Interviewer: How does a nanobody grip a surface crowded with charged side chains and offering only scattered hydrophobic ones? That is the problem on this bacterial PaaI family thioesterase.

The target: MEELDSRYERIIRLRSDPSTFYALLGMRVEKLEEGRSCMALPVEKKHLNAGGVVHGGALASLADAAIAAALATLMDLQRESMITVEMKINYLAPVREGLVRAEGEVIQKGKSIAVGEACLYDAGGKMVAKATATFMIRQRA

The starting nanobody: QVQLVESGGGLVQAEGSLRLSCLVSGDVDFSAAIGWYRQAPGKQREFVARITSRGRAKYADSVRGRFTISKDNSKKTLYLQMGSLQPEDTAVYYCRLFYGQFYWGQGTQVTVSS

In silico complex, binder last:
Amino acid sequence: MEELDSRYERIIRLRSDPSTFYALLGMRVEKLEEGRSCMALPVEKKHLNAGGVVHGGALASLADAAIAAALATLMDLQRESMITVEMKINYLAPVREGLVRAEGEVIQKGKSIAVGEACLYDAGGKMVAKATATFMIRQRA
Amino acid sequence: QVQLVESGGGLVQAEGSLRLSCLVSGDVDFSAAIGWYRQAPGKQREFVARITSRGRAKYADSVRGRFTISKDNSKKTLYLQMGSLQPEDTAVYYCRLFYGQFYWGQGTQVTVSS
């Protein structure tokens, strides 16, 4: 099994590349450990919908990324990849500014299917969204 | 500015014990996972032990049963109690924390003589 420290370094490196979707939205990895993550999204004007609140798509993207990062800590990323199969998200409160943190956690992991969840919080610690997602784990070609 | 400062290294006879400390200072969430690594002369740095954010200890196979990792949240200090030391444990020991990025200490030398 790949050393966990090397796995974390790969997770961070792949999400720090300025040409990626992570950089496009400004998402960053804040914490990692086995089966858990915290990702942060500083709110900018580009994240807001017409009504001046963070777009649901931005929150959904952060949730998906947080769960994926948590799952990646349990995978051999040199031999395996993941694909989101399904995600459900409930939006619980608006966010207008500041920072959103998504805490991702793997609930169950098999060889091919994993289930995770994310809880999203504003800067004051209020839960603003909650997501559950199913991922497929595949061997790399 | 985040700083990690290791201490407690030294020279010890085989089968002896040492306790390493790592003092963490600066703007960092000390509940984040934190651990110990070591590097012997001419070898790659390797994992030794880690405490997860929920307080669970993880160990490399080579030290399991001989080393105990712990921390004191009020003092922001990580510890490594090393027992039954062998010459193969000779290395520079580093403290590491991930919070937004990796932070490493400067290391403390442990030398185990036969």

Designer: The site spans an acidic helix, carrying target D5, Y8 and I12, and strands where E30, K31 and E33 mix opposite charges. The nanobody's CDR3 touches both regions. Numbering is sequential along each chain, without an antibody scheme. Every structure and binding effect here is computed, not measured.

Interviewer: Take the start as our template, the best design so far. What about S31→I/F98→L in the nanobody?

Designer: It underperforms in silico. In CDR1, S31 only grazes target K31, while F98 in CDR3 rests against target I12 and V29 through K31. The design has no reliable pose, so its new contacts are unknown.

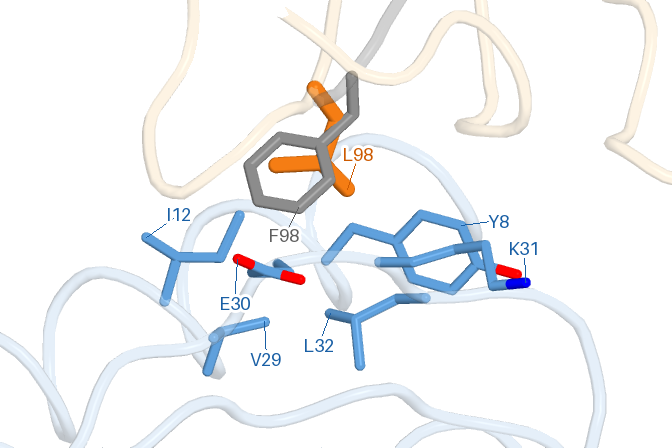
F98→L near target Y8, I12 and L32, with the old side chain gray, the new one orange and target residues blue. Each close-up shows one of several predicted models, with close polar atoms joined by dashes; the text counts only contacts that most of the models share.

Interviewer: And Y99→W/G100→R in CDR3?

Designer: Computed binding goes down. Y99 lies against target E30 and K31, and G100 forms a backbone-to-backbone hydrogen bond with E30. Added bulk might disturb this close approach, but the placement is uncertain.

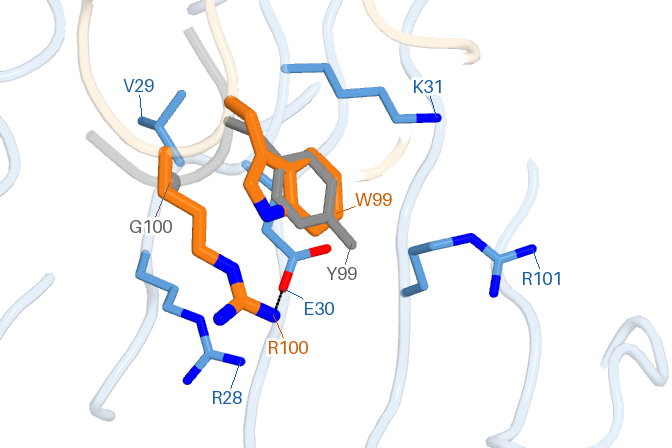
Y99→W/G100→R beside target E30, K31 and R101.

Interviewer: What does R96→K/F98→K do?

Designer: The calculation disfavors it. Lysine could preserve the salt bridge from R96 in CDR3 to target D5, but at 98 it brings charge to a partly hydrophobic patch. No dependable pose tests that idea.

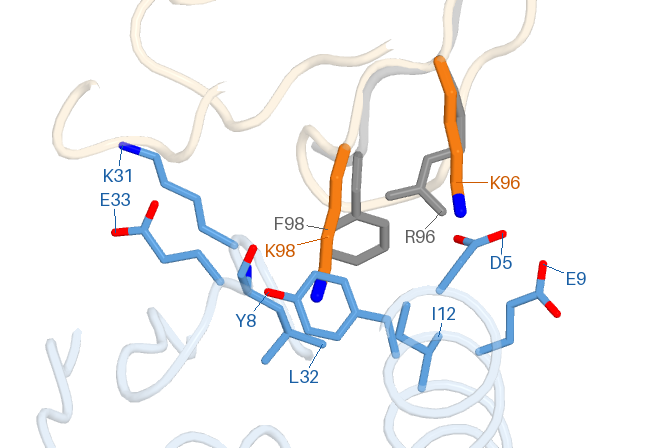
R96→K/F98→K laid onto the template's pose, near target D5, Y8 and I12.

Interviewer: How about R50→H/F98→Y?

Designer: The pair is predicted to be deleterious. R50 in CDR2, which touches target L4, becomes shorter and mostly uncharged, while the ring at 98 gains a hydroxyl. With docking unresolved, either could be responsible.

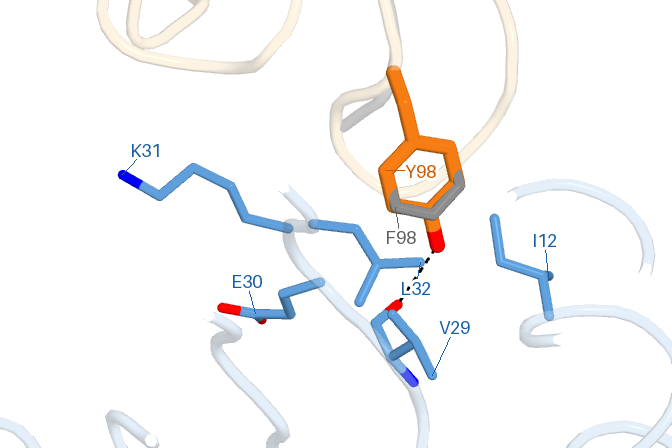
F98→Y beside target I12, V29 and L32.

Interviewer: And S31→P/F98→L?

Designer: This outperforms the template in silico and replaces it. P31 makes a backbone hydrogen bond to target K31, as does nanobody D29. L98 settles against target Y8, I12 and L32, while nanobody F102 leaves I12. The same leucine fares worse alongside I31, so proline matters, perhaps by stiffening CDR1.

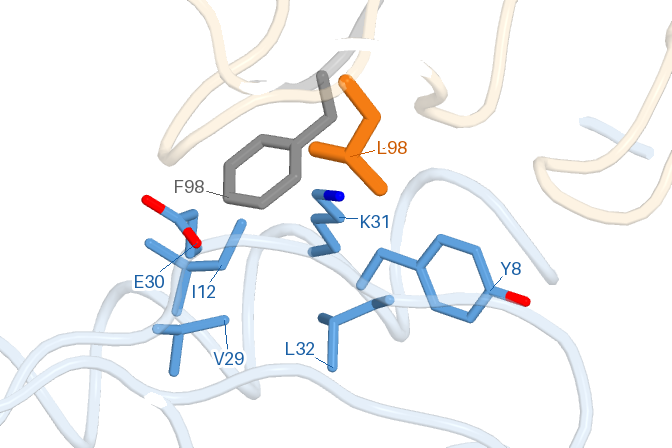
F98→L among target Y8, I12 and L32.

Interviewer: What happens with T52→D/G100→T?

Designer: Computed binding falls sharply, and no credible pose emerges. T52 in CDR2 skims target E33, which could repel an aspartate. Branched threonine might also strain the backbone at 100.

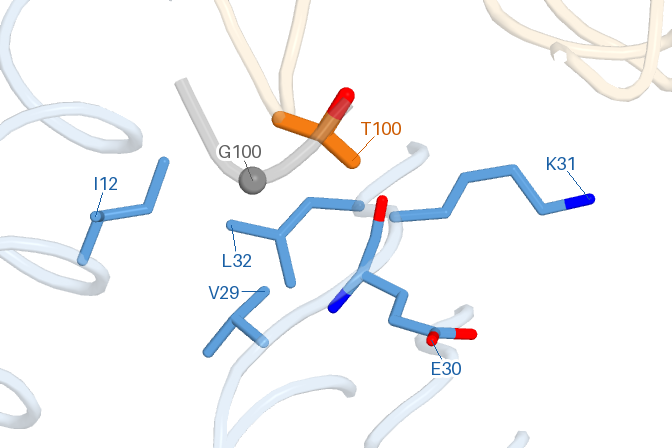
G100→T near target V29, E30 and K31.

Interviewer: And D29→Y/R54→H?

Designer: It is strongly disfavored by the calculation. This removes the charges behind salt bridges from D29 in CDR1 to target K31 and from R54 in CDR2 to target E105. Without a trustworthy pose, I cannot apportion the loss.

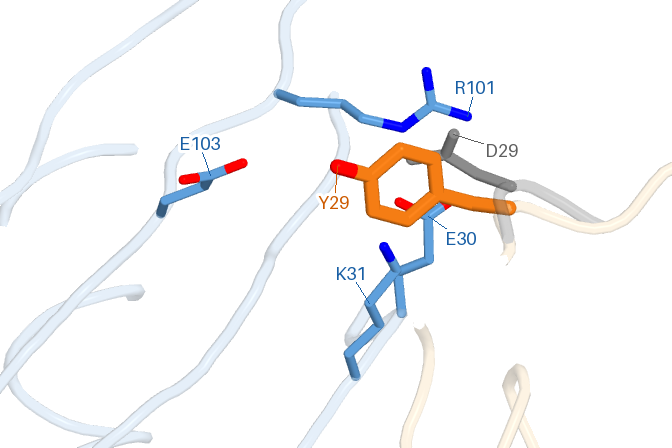
D29→Y laid onto the template's pose, near target E30, K31 and R101.

Interviewer: What about D29→H alone?

Designer: Computed binding goes up, making this the template. H29 keeps the backbone hydrogen bond to target K31 and the packing against K31 and R101. The salt bridge disappears, but so does a like-charge encounter with target E30. That relief may outweigh the lost attraction.

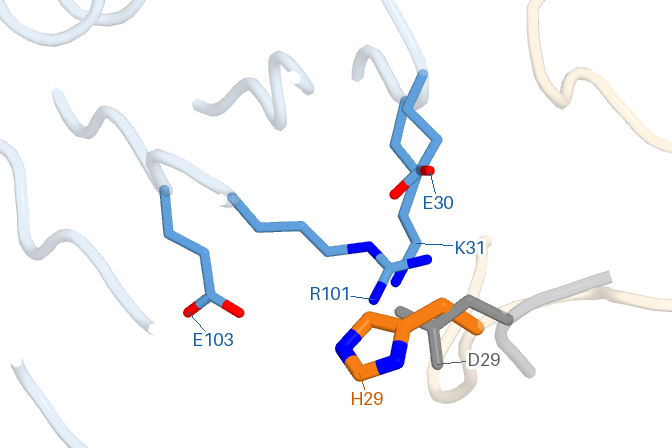
D29→H beside target E30, K31 and R101.

Interviewer: And G100→F?

Designer: It underperforms badly in silico. Glycine's backbone bond to target E30 may be hard to keep with a ring attached in this setting, but there is no firm pose to explain the drop.

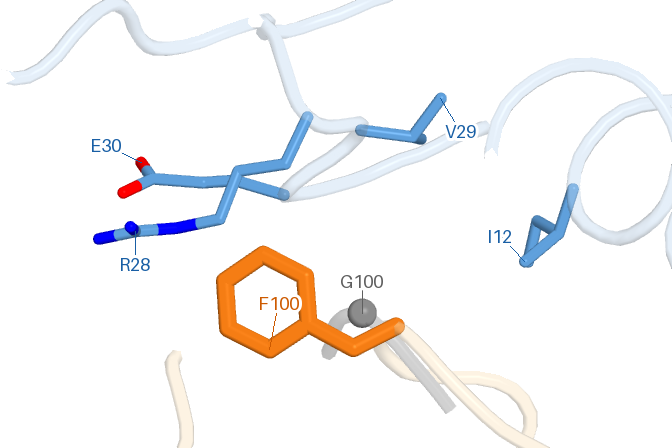
G100→F near target R28, V29 and E30.

Interviewer: What about R96→K/G100→F?

Designer: Together they are predicted to be beneficial, and both enter the template. K96 retains the salt bridge to target D5. F100 keeps the backbone bond to E30 and spreads over target R28, V29, E30 and A40. Elsewhere, nanobody H29 trades packing on target K31 for a hydrogen bond, while R50 and Y99 lose polar links to target E2 and E30. Since F100 alone fares poorly, lysine makes the difference, possibly by letting CDR3 settle differently.

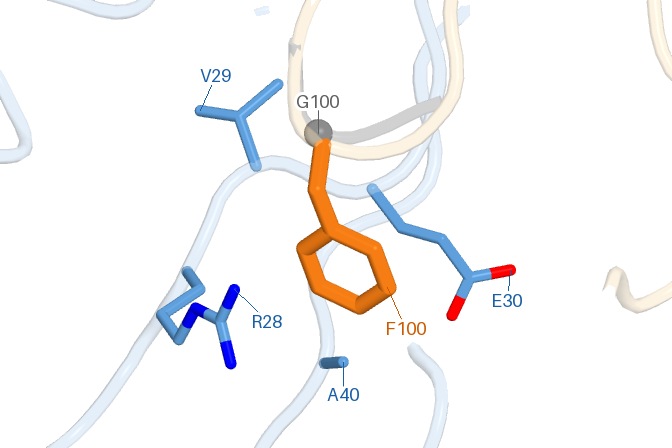
G100→F against target R28, V29, E30 and A40.

Interviewer: And A32→V/R50→K?

Designer: The calculation favors this design, which becomes the template. R50 by now hardly reaches target L4, whereas K50 forms a salt bridge with target E34. In CDR1, V32 touches target K31 less than alanine does, and H29 loses its extra hydrogen bond. The new charge pair plausibly helps, though neither substitution is isolated.

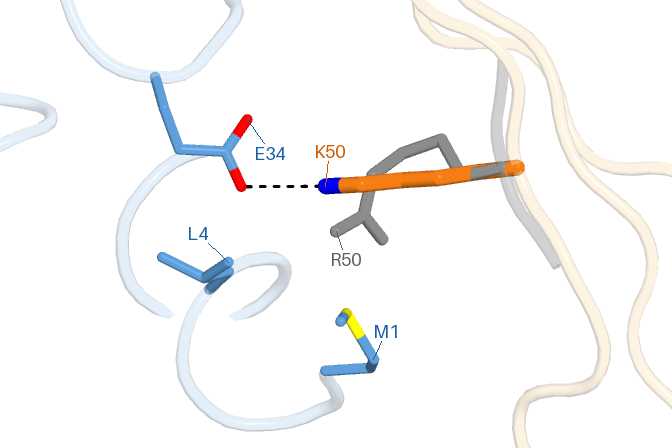
R50→K near target M1, L4 and E34.

Interviewer: How does Y99→W fare by itself?

Designer: Computed binding drops steeply. Tyrosine lies along target E30 and K31, and the larger indole may not fit there. That is an inference, as no convincing pose remains.

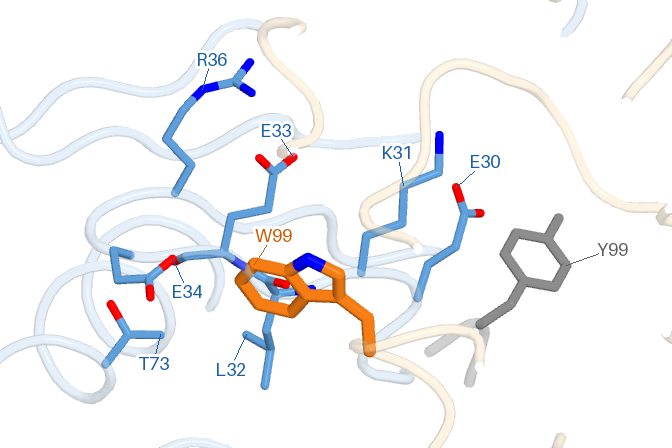
Y99→W laid onto the template's pose, near target E30, K31 and E33.

Interviewer: And H29→D/F100→I?

Designer: It is predicted to be highly deleterious, with docking unresolved. Aspartate could restore the repulsion with target E30, and branched isoleucine may not cover target R28 through E30 as a flat ring does.

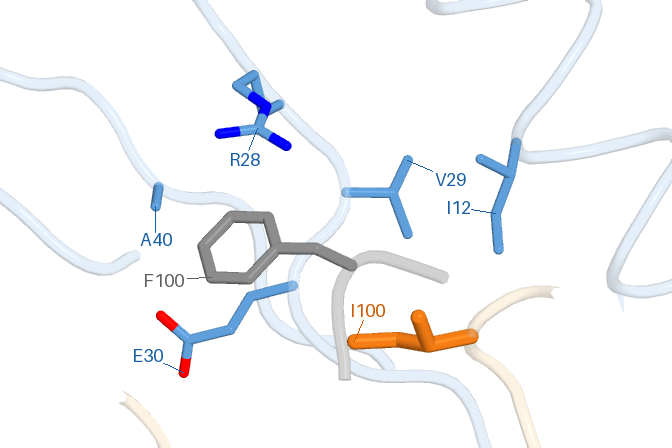
F100→I laid onto the template's pose, near target R28, V29 and A40.

Interviewer: What about L98→D?

Designer: The calculation heavily disfavors it and gives no reliable pose. Leucine nestles among target Y8, I12 and L32, where a carboxylate would probably shed water without finding a compensating partner.

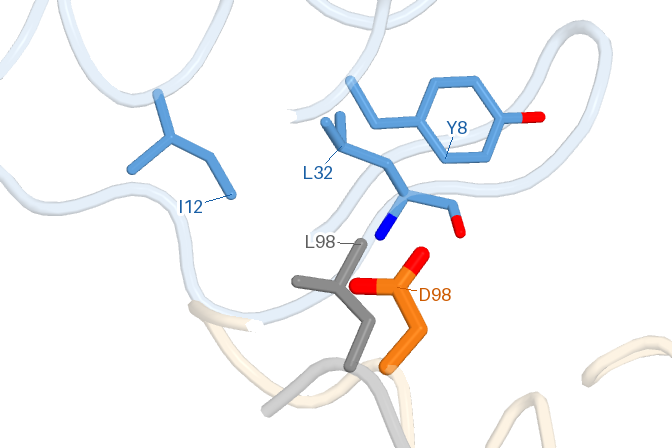
L98→D laid onto the template's pose, among target Y8, I12 and L32.

Interviewer: And Y99→W/F100→W?

Designer: This underperforms by a wide margin in silico. Both rings beside target E30 grow, and the placement becomes uncertain. W99 is harmful alone, so we learn little about W100.

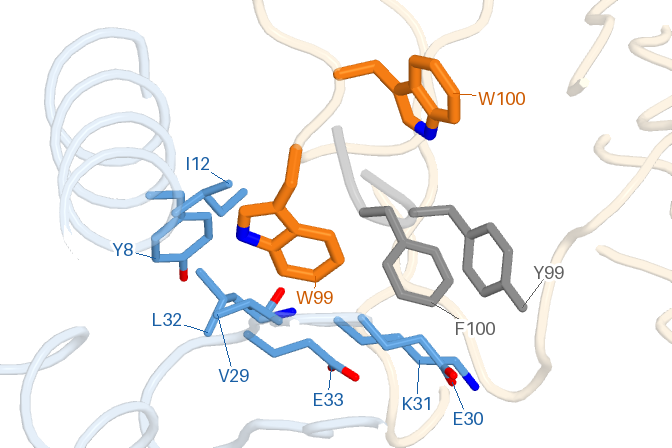
Y99→W/F100→W laid onto the template's pose, near target V29, E30 and K31.

Interviewer: What does F100→R do?

Designer: It is predicted to be roughly neutral, so the template keeps F100. Arginine preserves the backbone bond, lies against target R28 and E30, and adds a salt bridge to E30. CDR1 also gains contacts with target K31 and R101. However, arginine gives up target V29 and A40 and approaches the positive R28 and R101, so the effects may cancel.

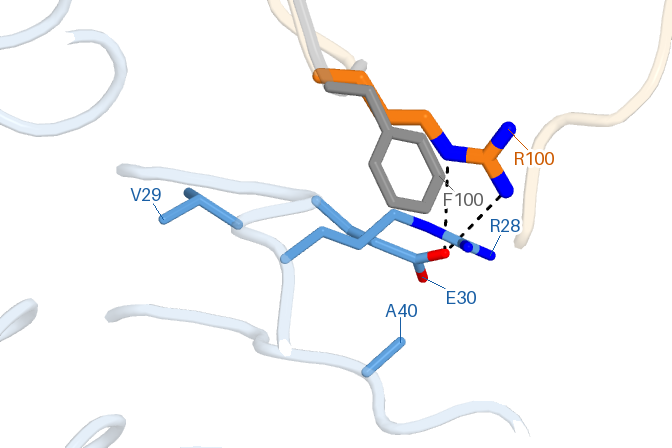
F100→R beside target R28, V29 and E30.

Interviewer: And S53→T/Y99→W?

Designer: Computed binding is much lower, without a dependable pose. S53 in CDR2 hydrogen-bonds to target E33 through backbone and side chain. Threonine keeps a hydroxyl, but W99 could account for the loss by itself.

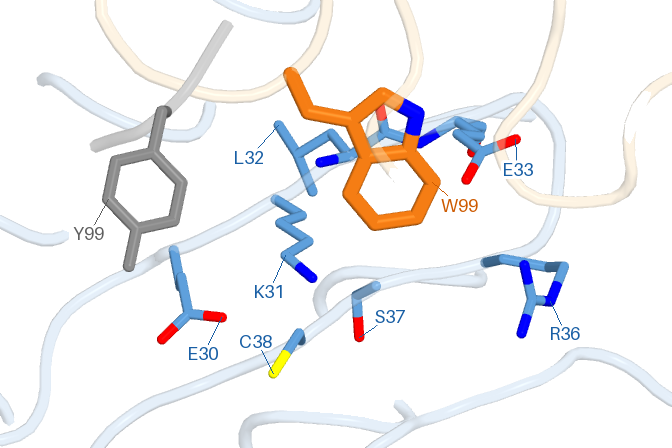
Y99→W laid onto the template's pose, near target K31, E33 and R36.

Interviewer: What about K96→R/L98→F?

Designer: Restoring these starting residues is strongly disfavored in silico. Larger side chains facing target D5 and the Y8, I12 and L32 patch may crowd a loop that now carries F100, although no secure pose confirms it.

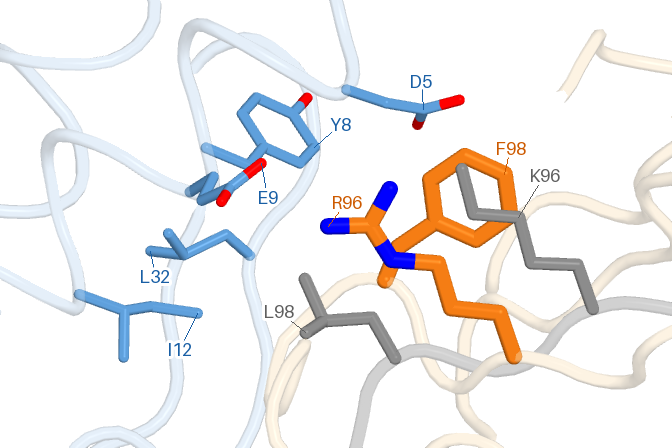
K96→R/L98→F near target D5, Y8 and I12.

Interviewer: Which design comes out best overall?

Designer: The one carrying D29→H/S31→P/A32→V/R50→K/R96→K/F98→L/G100→F. It far outperforms the start in silico, and its predicted interface is confident.

Its sequence: QVQLVESGGGLVQAEGSLRLSCLVSGDVHFPVAIGWYRQAPGKQREFVAKITSRGRAKYADSVRGRFTISKDNSKKTLYLQMGSLQPEDTAVYYCKLLYFQFYWGQGTQVTVSS

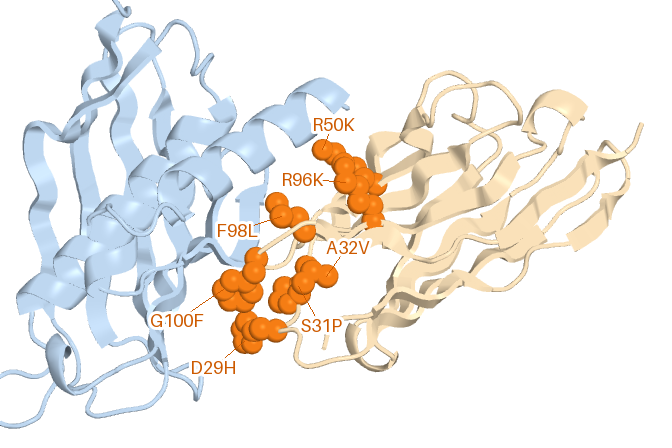
The final complex, with the target pale blue, the nanobody pale orange and side chains that differ from the start as orange spheres.

Interviewer: So what does this target want from a binder?

Designer: The predictions favor a CDR3 with leucine at 98 against target Y8, I12 and L32, tyrosine at 99 along E30 and K31, and a backbone bond from 100 to E30. With lysine at 96 pairing with target D5, position 100 takes phenylalanine or arginine about equally well.

They also favor H29 and P31 in CDR1, both making backbone hydrogen bonds to target K31. In the best design's CDR2, K50 pairs with target E34, while S53 and R54 hold E33 and E105, though none is tested alone.

The calculations argue against aspartate at 29 or 98, tryptophan at 99, and phenylalanine at 100 while 96 remains arginine. Judge substitutions in combination, because the same side chain can help or hurt predicted binding depending on its neighbors.